User: An aspartate near the end of a helix stands out on my target, acetolactate synthase from Alphaproteobacteria, and an antibody Fv is modelled against it.

The target sequence is: MTRNTPSLEHIRIEFACEEGALRRTLGVIEARGFSVRSMQMGSDGDRAVMTLALAPMDPSRRIDTLLRQLDRVYAVENAIHLSNDTRVAEVVHVANG

The starting Fv is: VH: EVKLVESEGGLVQPGSSMKFSCTASGFTFRVKDMAWVRQVPGKGLEWVANISDDGSKKDYLDSLKSRFIISRDNAKNILYLQMSSLKSEDTATYYCARIKGGTAYPYWGQGTTLTVSS VL: DIVMTQSQKFMSTSVGDRVSVTCKASQNIGNNLAWYQQKPGQSPKALIYSASYRLSGVPDRFTGSGSGTDFTLTINNVQSEDLAYFCQQTYTSKWTFGGGTKLEIK

Computed backbone of the complex, before any changes:
């Protein structure tokens, strides 16, 4: 099995589905120098949950700085740094949609 | 789910010390500014203290600064309030709160009651 | 220290009414003001930040307005559990609250 050995950061973002909320959220991620390697999102029309795998563009990028900047996005209600095992084992979905 | 759970309150005598803890879950605690707020019976909400994410900056209500210490343990996800030289006017419900982007407290614990009485 | 004054400690009202809760800052704080609701036996709930923006999940019957020193929370269609409201300045590092306004529902 030939794989890159990625040093990926996994985050979960919960946000309100306001006009432009998704764009602003992704904009912050890219502006802080993280490349989106994968993304999954579910939404019930009012609220969304997005799980992302992020690669830092260089070694100076810090996930904690990104999380603080995401907190400044008004629509972002919560942003969580996930452990590798947490991202696999913890699936909590609201059955509304 | 964001949860903030304060430690058990109590009844103490004037001059005593007490330490409250607040256990946080459902968010990345180490990157969030946090606060304590209290509510004295017969009065409204009173801000007690704010603490920065790394604990390096602490701000207190001036009248409490000499007796109250806010602190945090980011490894355990716990916020603390150490209270010394307690007075009857410190009788209140104490709330742990999370700061959102420097704009408000959208998340609060259930509160814990301190009674300072002779 | 910035003093936040809510001049009406109590306001009498009925379910379905429109009420306005006022808050005055002792100095210009721009729009750095938050509003909170508290129901009996519960923790406070944030309603408004930056004077006029509702937090996620807050019904549009709550409207914040004002800037500088004079601020208003307007509550349309008052409900039986709408009991106490507090303003808070966030302009300085010391986030002081107003004294609160309690609604008496008939």

How do the two meet?

Model: That aspartate is Asp71. The heavy chain (HC) covers its helix and the nearby strand, while the light chain (LC) lies by Tyr74 and Glu77. All structures and outcomes here are computed, and none is measured. Residues marked HC or LC are the binder's, numbered sequentially along each chain, and the rest are the target's. Each variant is compared with the template, the best design so far.

User: How does HC K58T change binding?

Model: It is predicted to leave binding about as it is, so the template stays. Neither lysine nor threonine at this CDR-H2 position keeps in touch with the target.

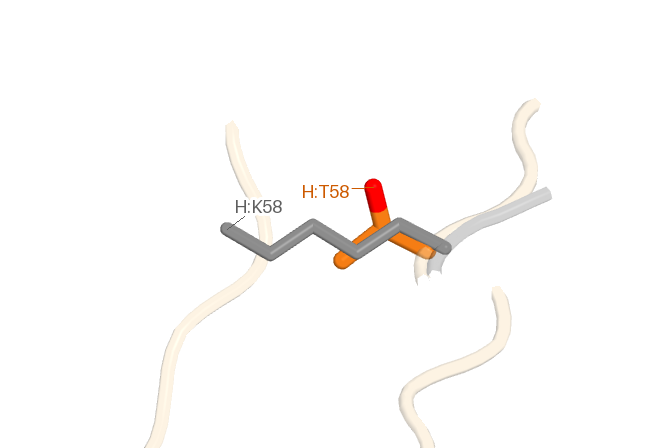
HC K58T, with no target residue near enough to draw; close-ups show the old side chain in gray, the new in orange and target residues in blue. In every panel, a dashed line is a polar contact in that particular model; the text follows the consensus of the predictions, so the two can differ.

User: Is HC K100Y likely to hurt the interaction?

Model: Yes, it likely hurts it badly, and it is dropped. HC Lys100, in CDR-H3, forms a salt bridge with Asp71 and hydrogen bonds to the backbone of Asp71, Val73 and Val76. With tyrosine, the complex cannot be modelled reliably. A bulky, neutral ring probably cannot replace an amine that reaches in among backbone carbonyls.

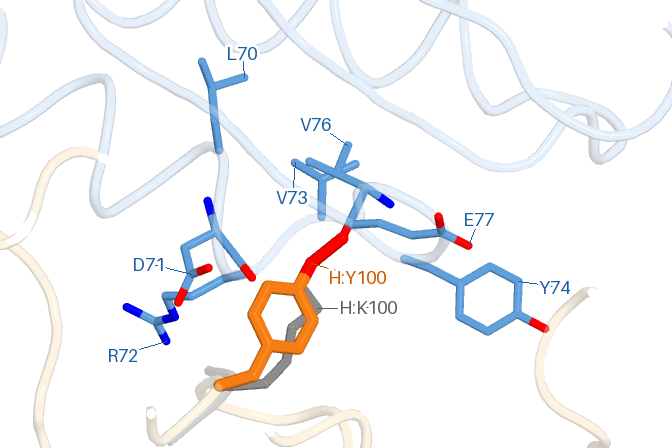
HC K100Y, with target residues including Asp71, Val73 and Val76.

User: What does HC V31K do to recognition of the target?

Model: Predicted recognition suffers greatly, so valine stays. HC Val31, in CDR-H1, rests against Asp64, Leu67 and Arg68 on the helix, whereas the lysine variant finds no trustworthy placement. A long, positive side chain may be too much for a snug spot beside Arg68.

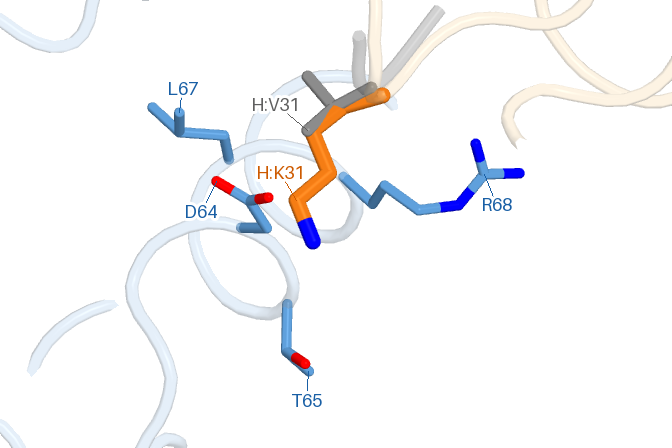
HC V31K laid onto the template's pose, with Asp64, Thr65, Leu67 and Arg68.

User: Explain briefly how LC S50F changes binding.

Model: It erodes predicted binding and is set aside. LC Ser50, in CDR-L2, only grazes Tyr74, while phenylalanine lies against it. Pairing aromatic rings is often useful, but here the bulk may crowd the interface.

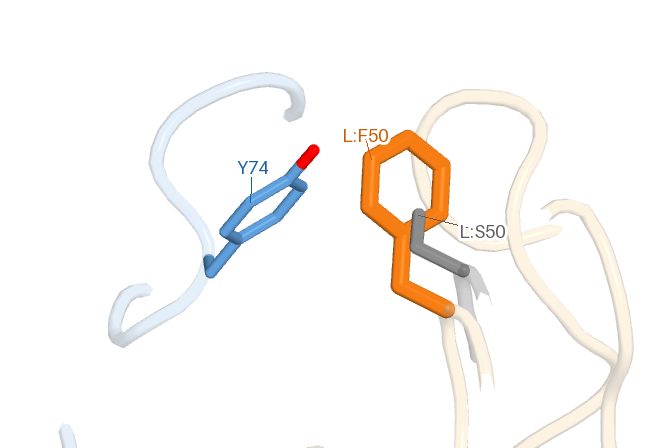
LC S50F beside Tyr74.

User: Would LC Y53R hurt the interaction?

Model: No, it is predicted to help, and this variant becomes the template. LC Tyr53, also in CDR-L2, has no lasting contact with the target. Arginine forms a salt bridge with Glu18 and leans on Tyr74, so its reach and charge seem to suit an acid beside an aromatic ring. The gain comes despite HC Tyr107 losing its hydrogen bond to the Glu77 backbone.

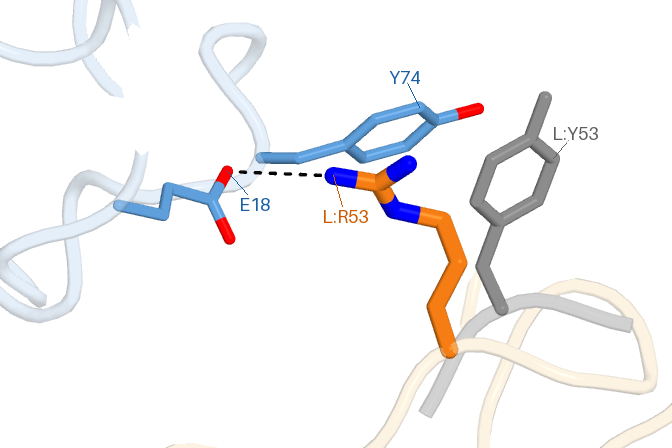
LC Y53R with Glu18 and Tyr74.

User: How does HC V31T affect recognition?

Model: Recognition suffers in the prediction, and the template stays. Threonine touches Asp64, Leu67 and Arg68 just as valine does, while the salt bridge to Asp71 passes from HC Lys32 to HC Arg98. These contacts don't clearly explain the loss. Taken with the lysine result, it suggests a preference for a compact, nonpolar side chain.

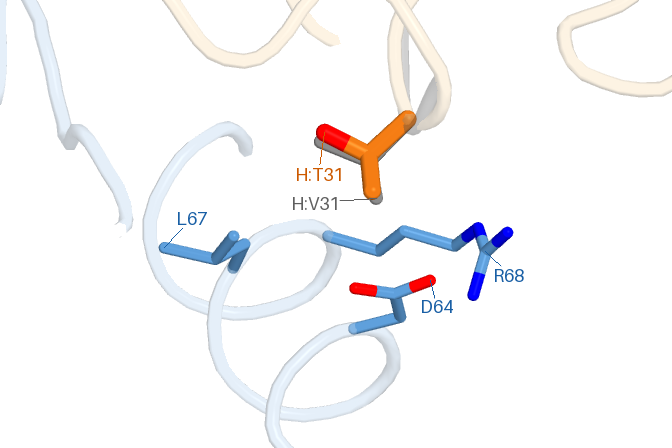
HC V31T with Asp64, Leu67 and Arg68.

User: What does LC S50W do to binding?

Model: It sharply erodes predicted binding, so serine stays. Tryptophan presses against Tyr74, which serine just brushes. Both aromatic substitutions add contact and lose ground, the larger ring more heavily, which suggests there is little room here.

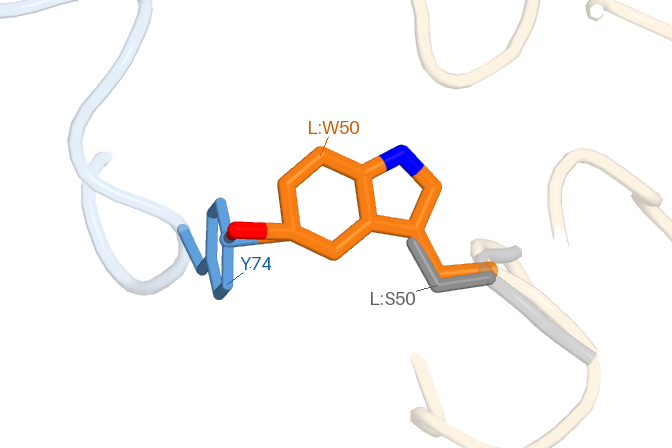
LC S50W beside Tyr74.

User: Is HC K32I + LC K94R likely to hurt the interaction?

Model: No, the pair should actually help, by the prediction, and both enter the template. In CDR-H1, HC Ile32 keeps the lysine's contact with Asp71 but gives up its salt bridge. LC position 94, in CDR-L3, stays clear of the target with either side chain. Isoleucine may relieve a crowding of positive charges around Asp71, but neither substitution is tested alone, so neither can take the credit.

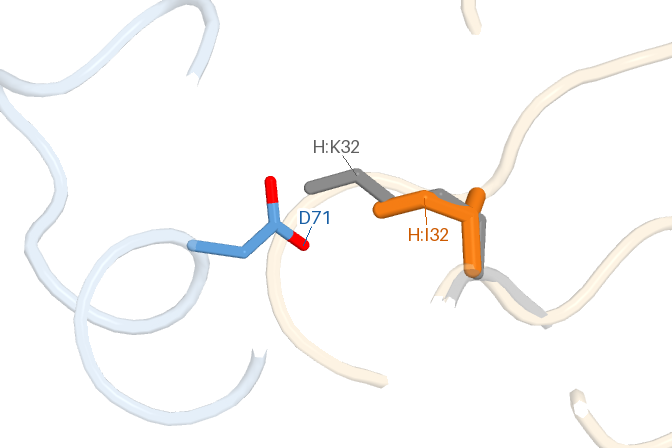
HC K32I, part of the paired substitution, with Asp71.

User: What is the effect of HC K100L on recognition?

Model: Predicted recognition falls steeply, and the lysine is kept. In this template HC Lys100 no longer makes its salt bridge, but still hydrogen bonds to the backbone of Asp71, Val73 and Val76. Leucine leaves no dependable model of the complex. Since tyrosine fares the same way, the amine's fit to those carbonyls is probably what matters.

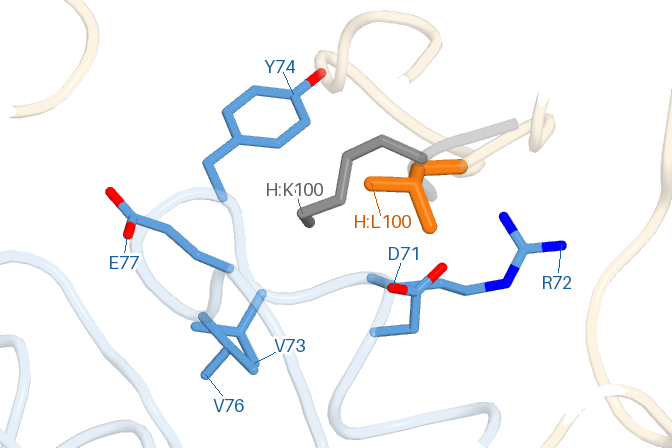
HC K100L laid onto the template's pose, with target residues including Asp71, Val73 and Val76.

User: How does HC R30T change binding?

Model: It is expected to weaken binding greatly and is not carried forward. HC Arg30, in CDR-H1, lies along Asp64, forms a salt bridge with it and hydrogen bonds to His81. Threonine merely skims Asp64 and Arg68, apparently lacking the length and charge to link helix and strand. A new backbone hydrogen bond from LC Gly57 to Asp46 does not compensate.

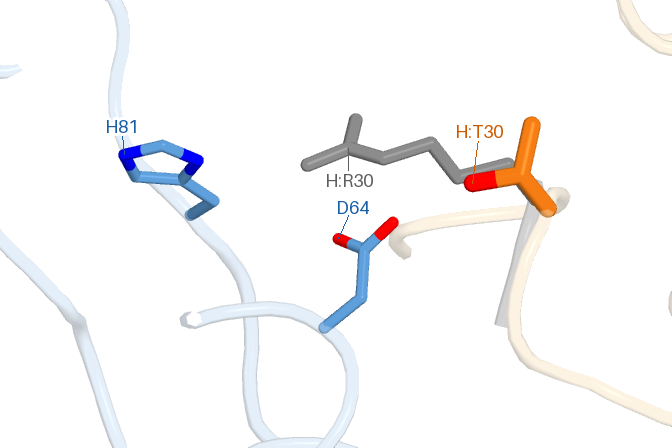
HC R30T with Asp64 and His81.

User: Would LC Y49A harm the interaction?

Model: No, the predicted interaction stays about the same, as does the template. LC Tyr49, a framework residue, sits against Tyr74 and hydrogen bonds to its backbone, and alanine does neither. Meanwhile, HC Tyr107 replaces HC Arg98 in bonding to the Glu77 backbone. The ring seems dispensable, perhaps because LC Arg53 also covers Tyr74.

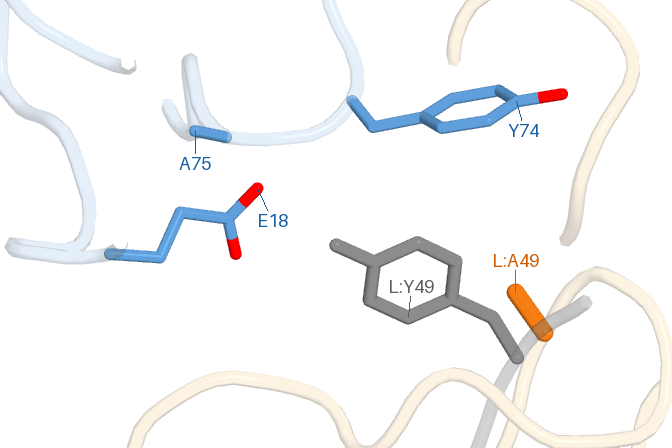
LC Y49A with Glu18, Tyr74 and Ala75.

User: Help me understand what HC G26L + HC I99P does to recognition.

Model: Modelled recognition suffers, and neither is kept. In CDR-H1, HC Leu26 retains glycine's backbone hydrogen bond to Asn78. In CDR-H3, HC Pro99 loses isoleucine's faint touch on Asp71. HC Tyr107 again takes over from HC Arg98 at the Glu77 backbone, and LC Tyr49 loses its hydrogen bond to Tyr74. Removing a glycine or adding a proline can reshape a loop, but the blame cannot be assigned to either.

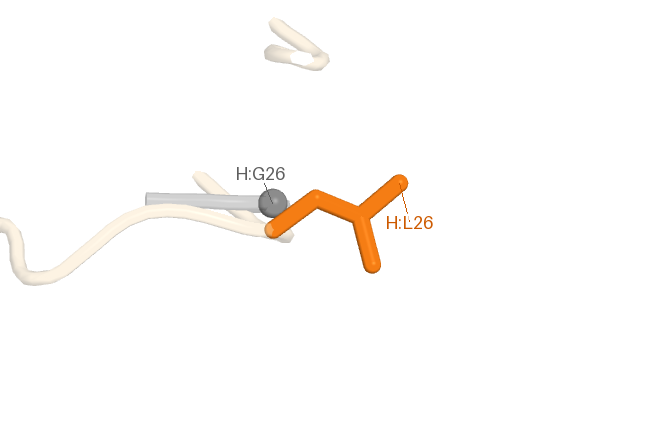
HC G26L, part of the paired substitution, with no target residue near enough to draw.

User: Explain how HC T28P changes binding.

Model: It erodes predicted binding, so threonine stays. HC Thr28, in CDR-H1, touches Leu67 and hydrogen bonds to the His81 backbone. Proline nestles against Leu67, Ala79 and Ile80 but cannot donate a hydrogen bond, and HC Arg30 loses its bond to His81 too. Polar pairing with this strand appears to be worth more than extra nonpolar contact.

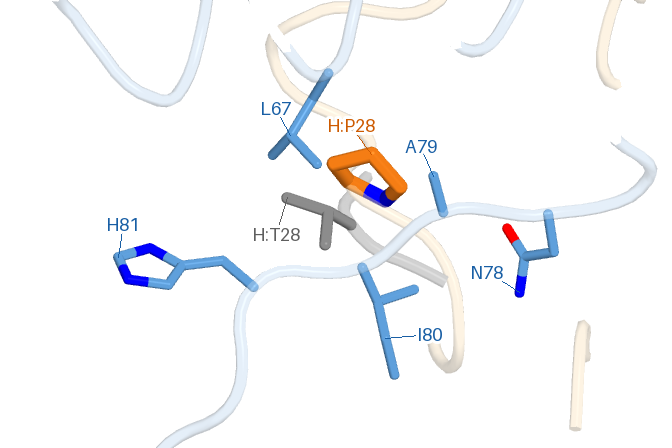
HC T28P with Leu67 and the strand from Asn78 to His81.

User: Is HC P106L likely to hurt the interaction?

Model: No, it is predicted to help, and it joins the template. Neither proline nor leucine at this CDR-H3 position holds a contact with the target. LC Gly57 gains a backbone hydrogen bond to Asp46, but that also appears with HC R30T, so the contacts alone don't explain the gain. Releasing the proline's constraint may let the loop settle better.

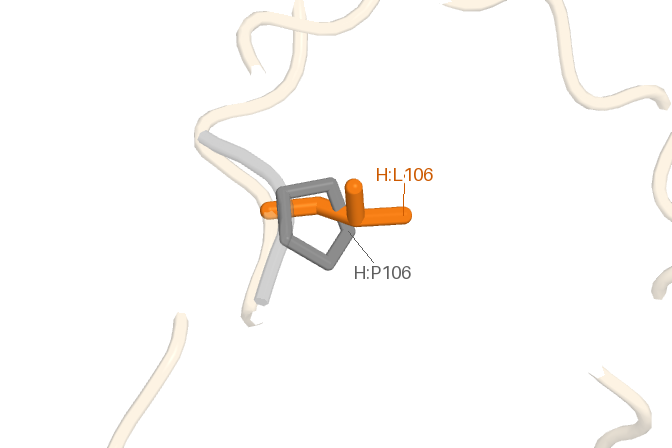
HC P106L, with no target residue near enough to draw.

User: How does HC G102V affect recognition?

Model: Predicted recognition looks essentially the same, so the template stands. HC Gly102, in CDR-H3, scarcely reaches Arg72, whereas valine rests against Arg72 and Tyr74. There seems to be room for it, but the added contact brings no clear benefit.

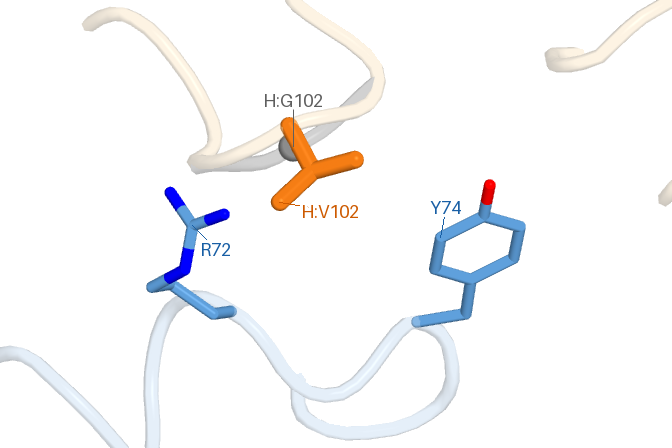
HC G102V with Arg72 and Tyr74.

User: Which design comes out best overall?

Model: The one carrying HC K32I + HC P106L + LC Y53R + LC K94R. It is predicted to bind far better than the start, and its interface is modelled with confidence.

Its sequence is: VH: EVKLVESEGGLVQPGSSMKFSCTASGFTFRVIDMAWVRQVPGKGLEWVANISDDGSKKDYLDSLKSRFIISRDNAKNILYLQMSSLKSEDTATYYCARIKGGTAYLYWGQGTTLTVSS VL: DIVMTQSQKFMSTSVGDRVSVTCKASQNIGNNLAWYQQKPGQSPKALIYSASRRLSGVPDRFTGSGSGTDFTLTINNVQSEDLAYFCQQTYTSRWTFGGGTKLEIK

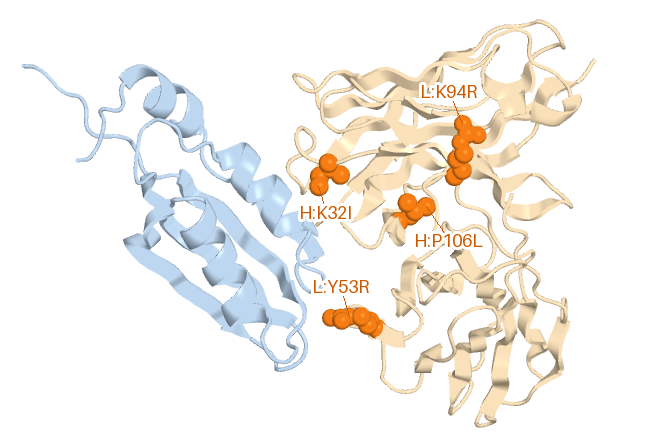
The final complex, with the target in pale blue, the binder in pale orange and the side chains that differ from the start as orange spheres.

User: So what does this target want from a binder?

Model: The predictions favor positive side chains in specific places: HC Lys100 at the backbone of Asp71, Val73 and Val76, HC Arg30 between Asp64 and His81, and LC Arg53 by Glu18 and Tyr74. They also favor a compact, nonpolar HC Val31 against the helix and a hydrogen-bonding HC Thr28 at the strand.

In the final model, HC Arg98 pairs with Asp71, so HC position 32 can be nonpolar. HC Asp53 pairs with Arg68 and LC Ser56 bonds to Glu77, though these, like HC Arg98, are never varied. Away from the contacts, leucine is preferred to proline at HC position 106.

The predictions argue against tyrosine or leucine at HC position 100, lysine or threonine at HC position 31, a short neutral residue at HC position 30, proline at HC position 28 and aromatic rings at LC position 50. They favor matching the target's acids and exposed backbone over simply adding bulk around Tyr74.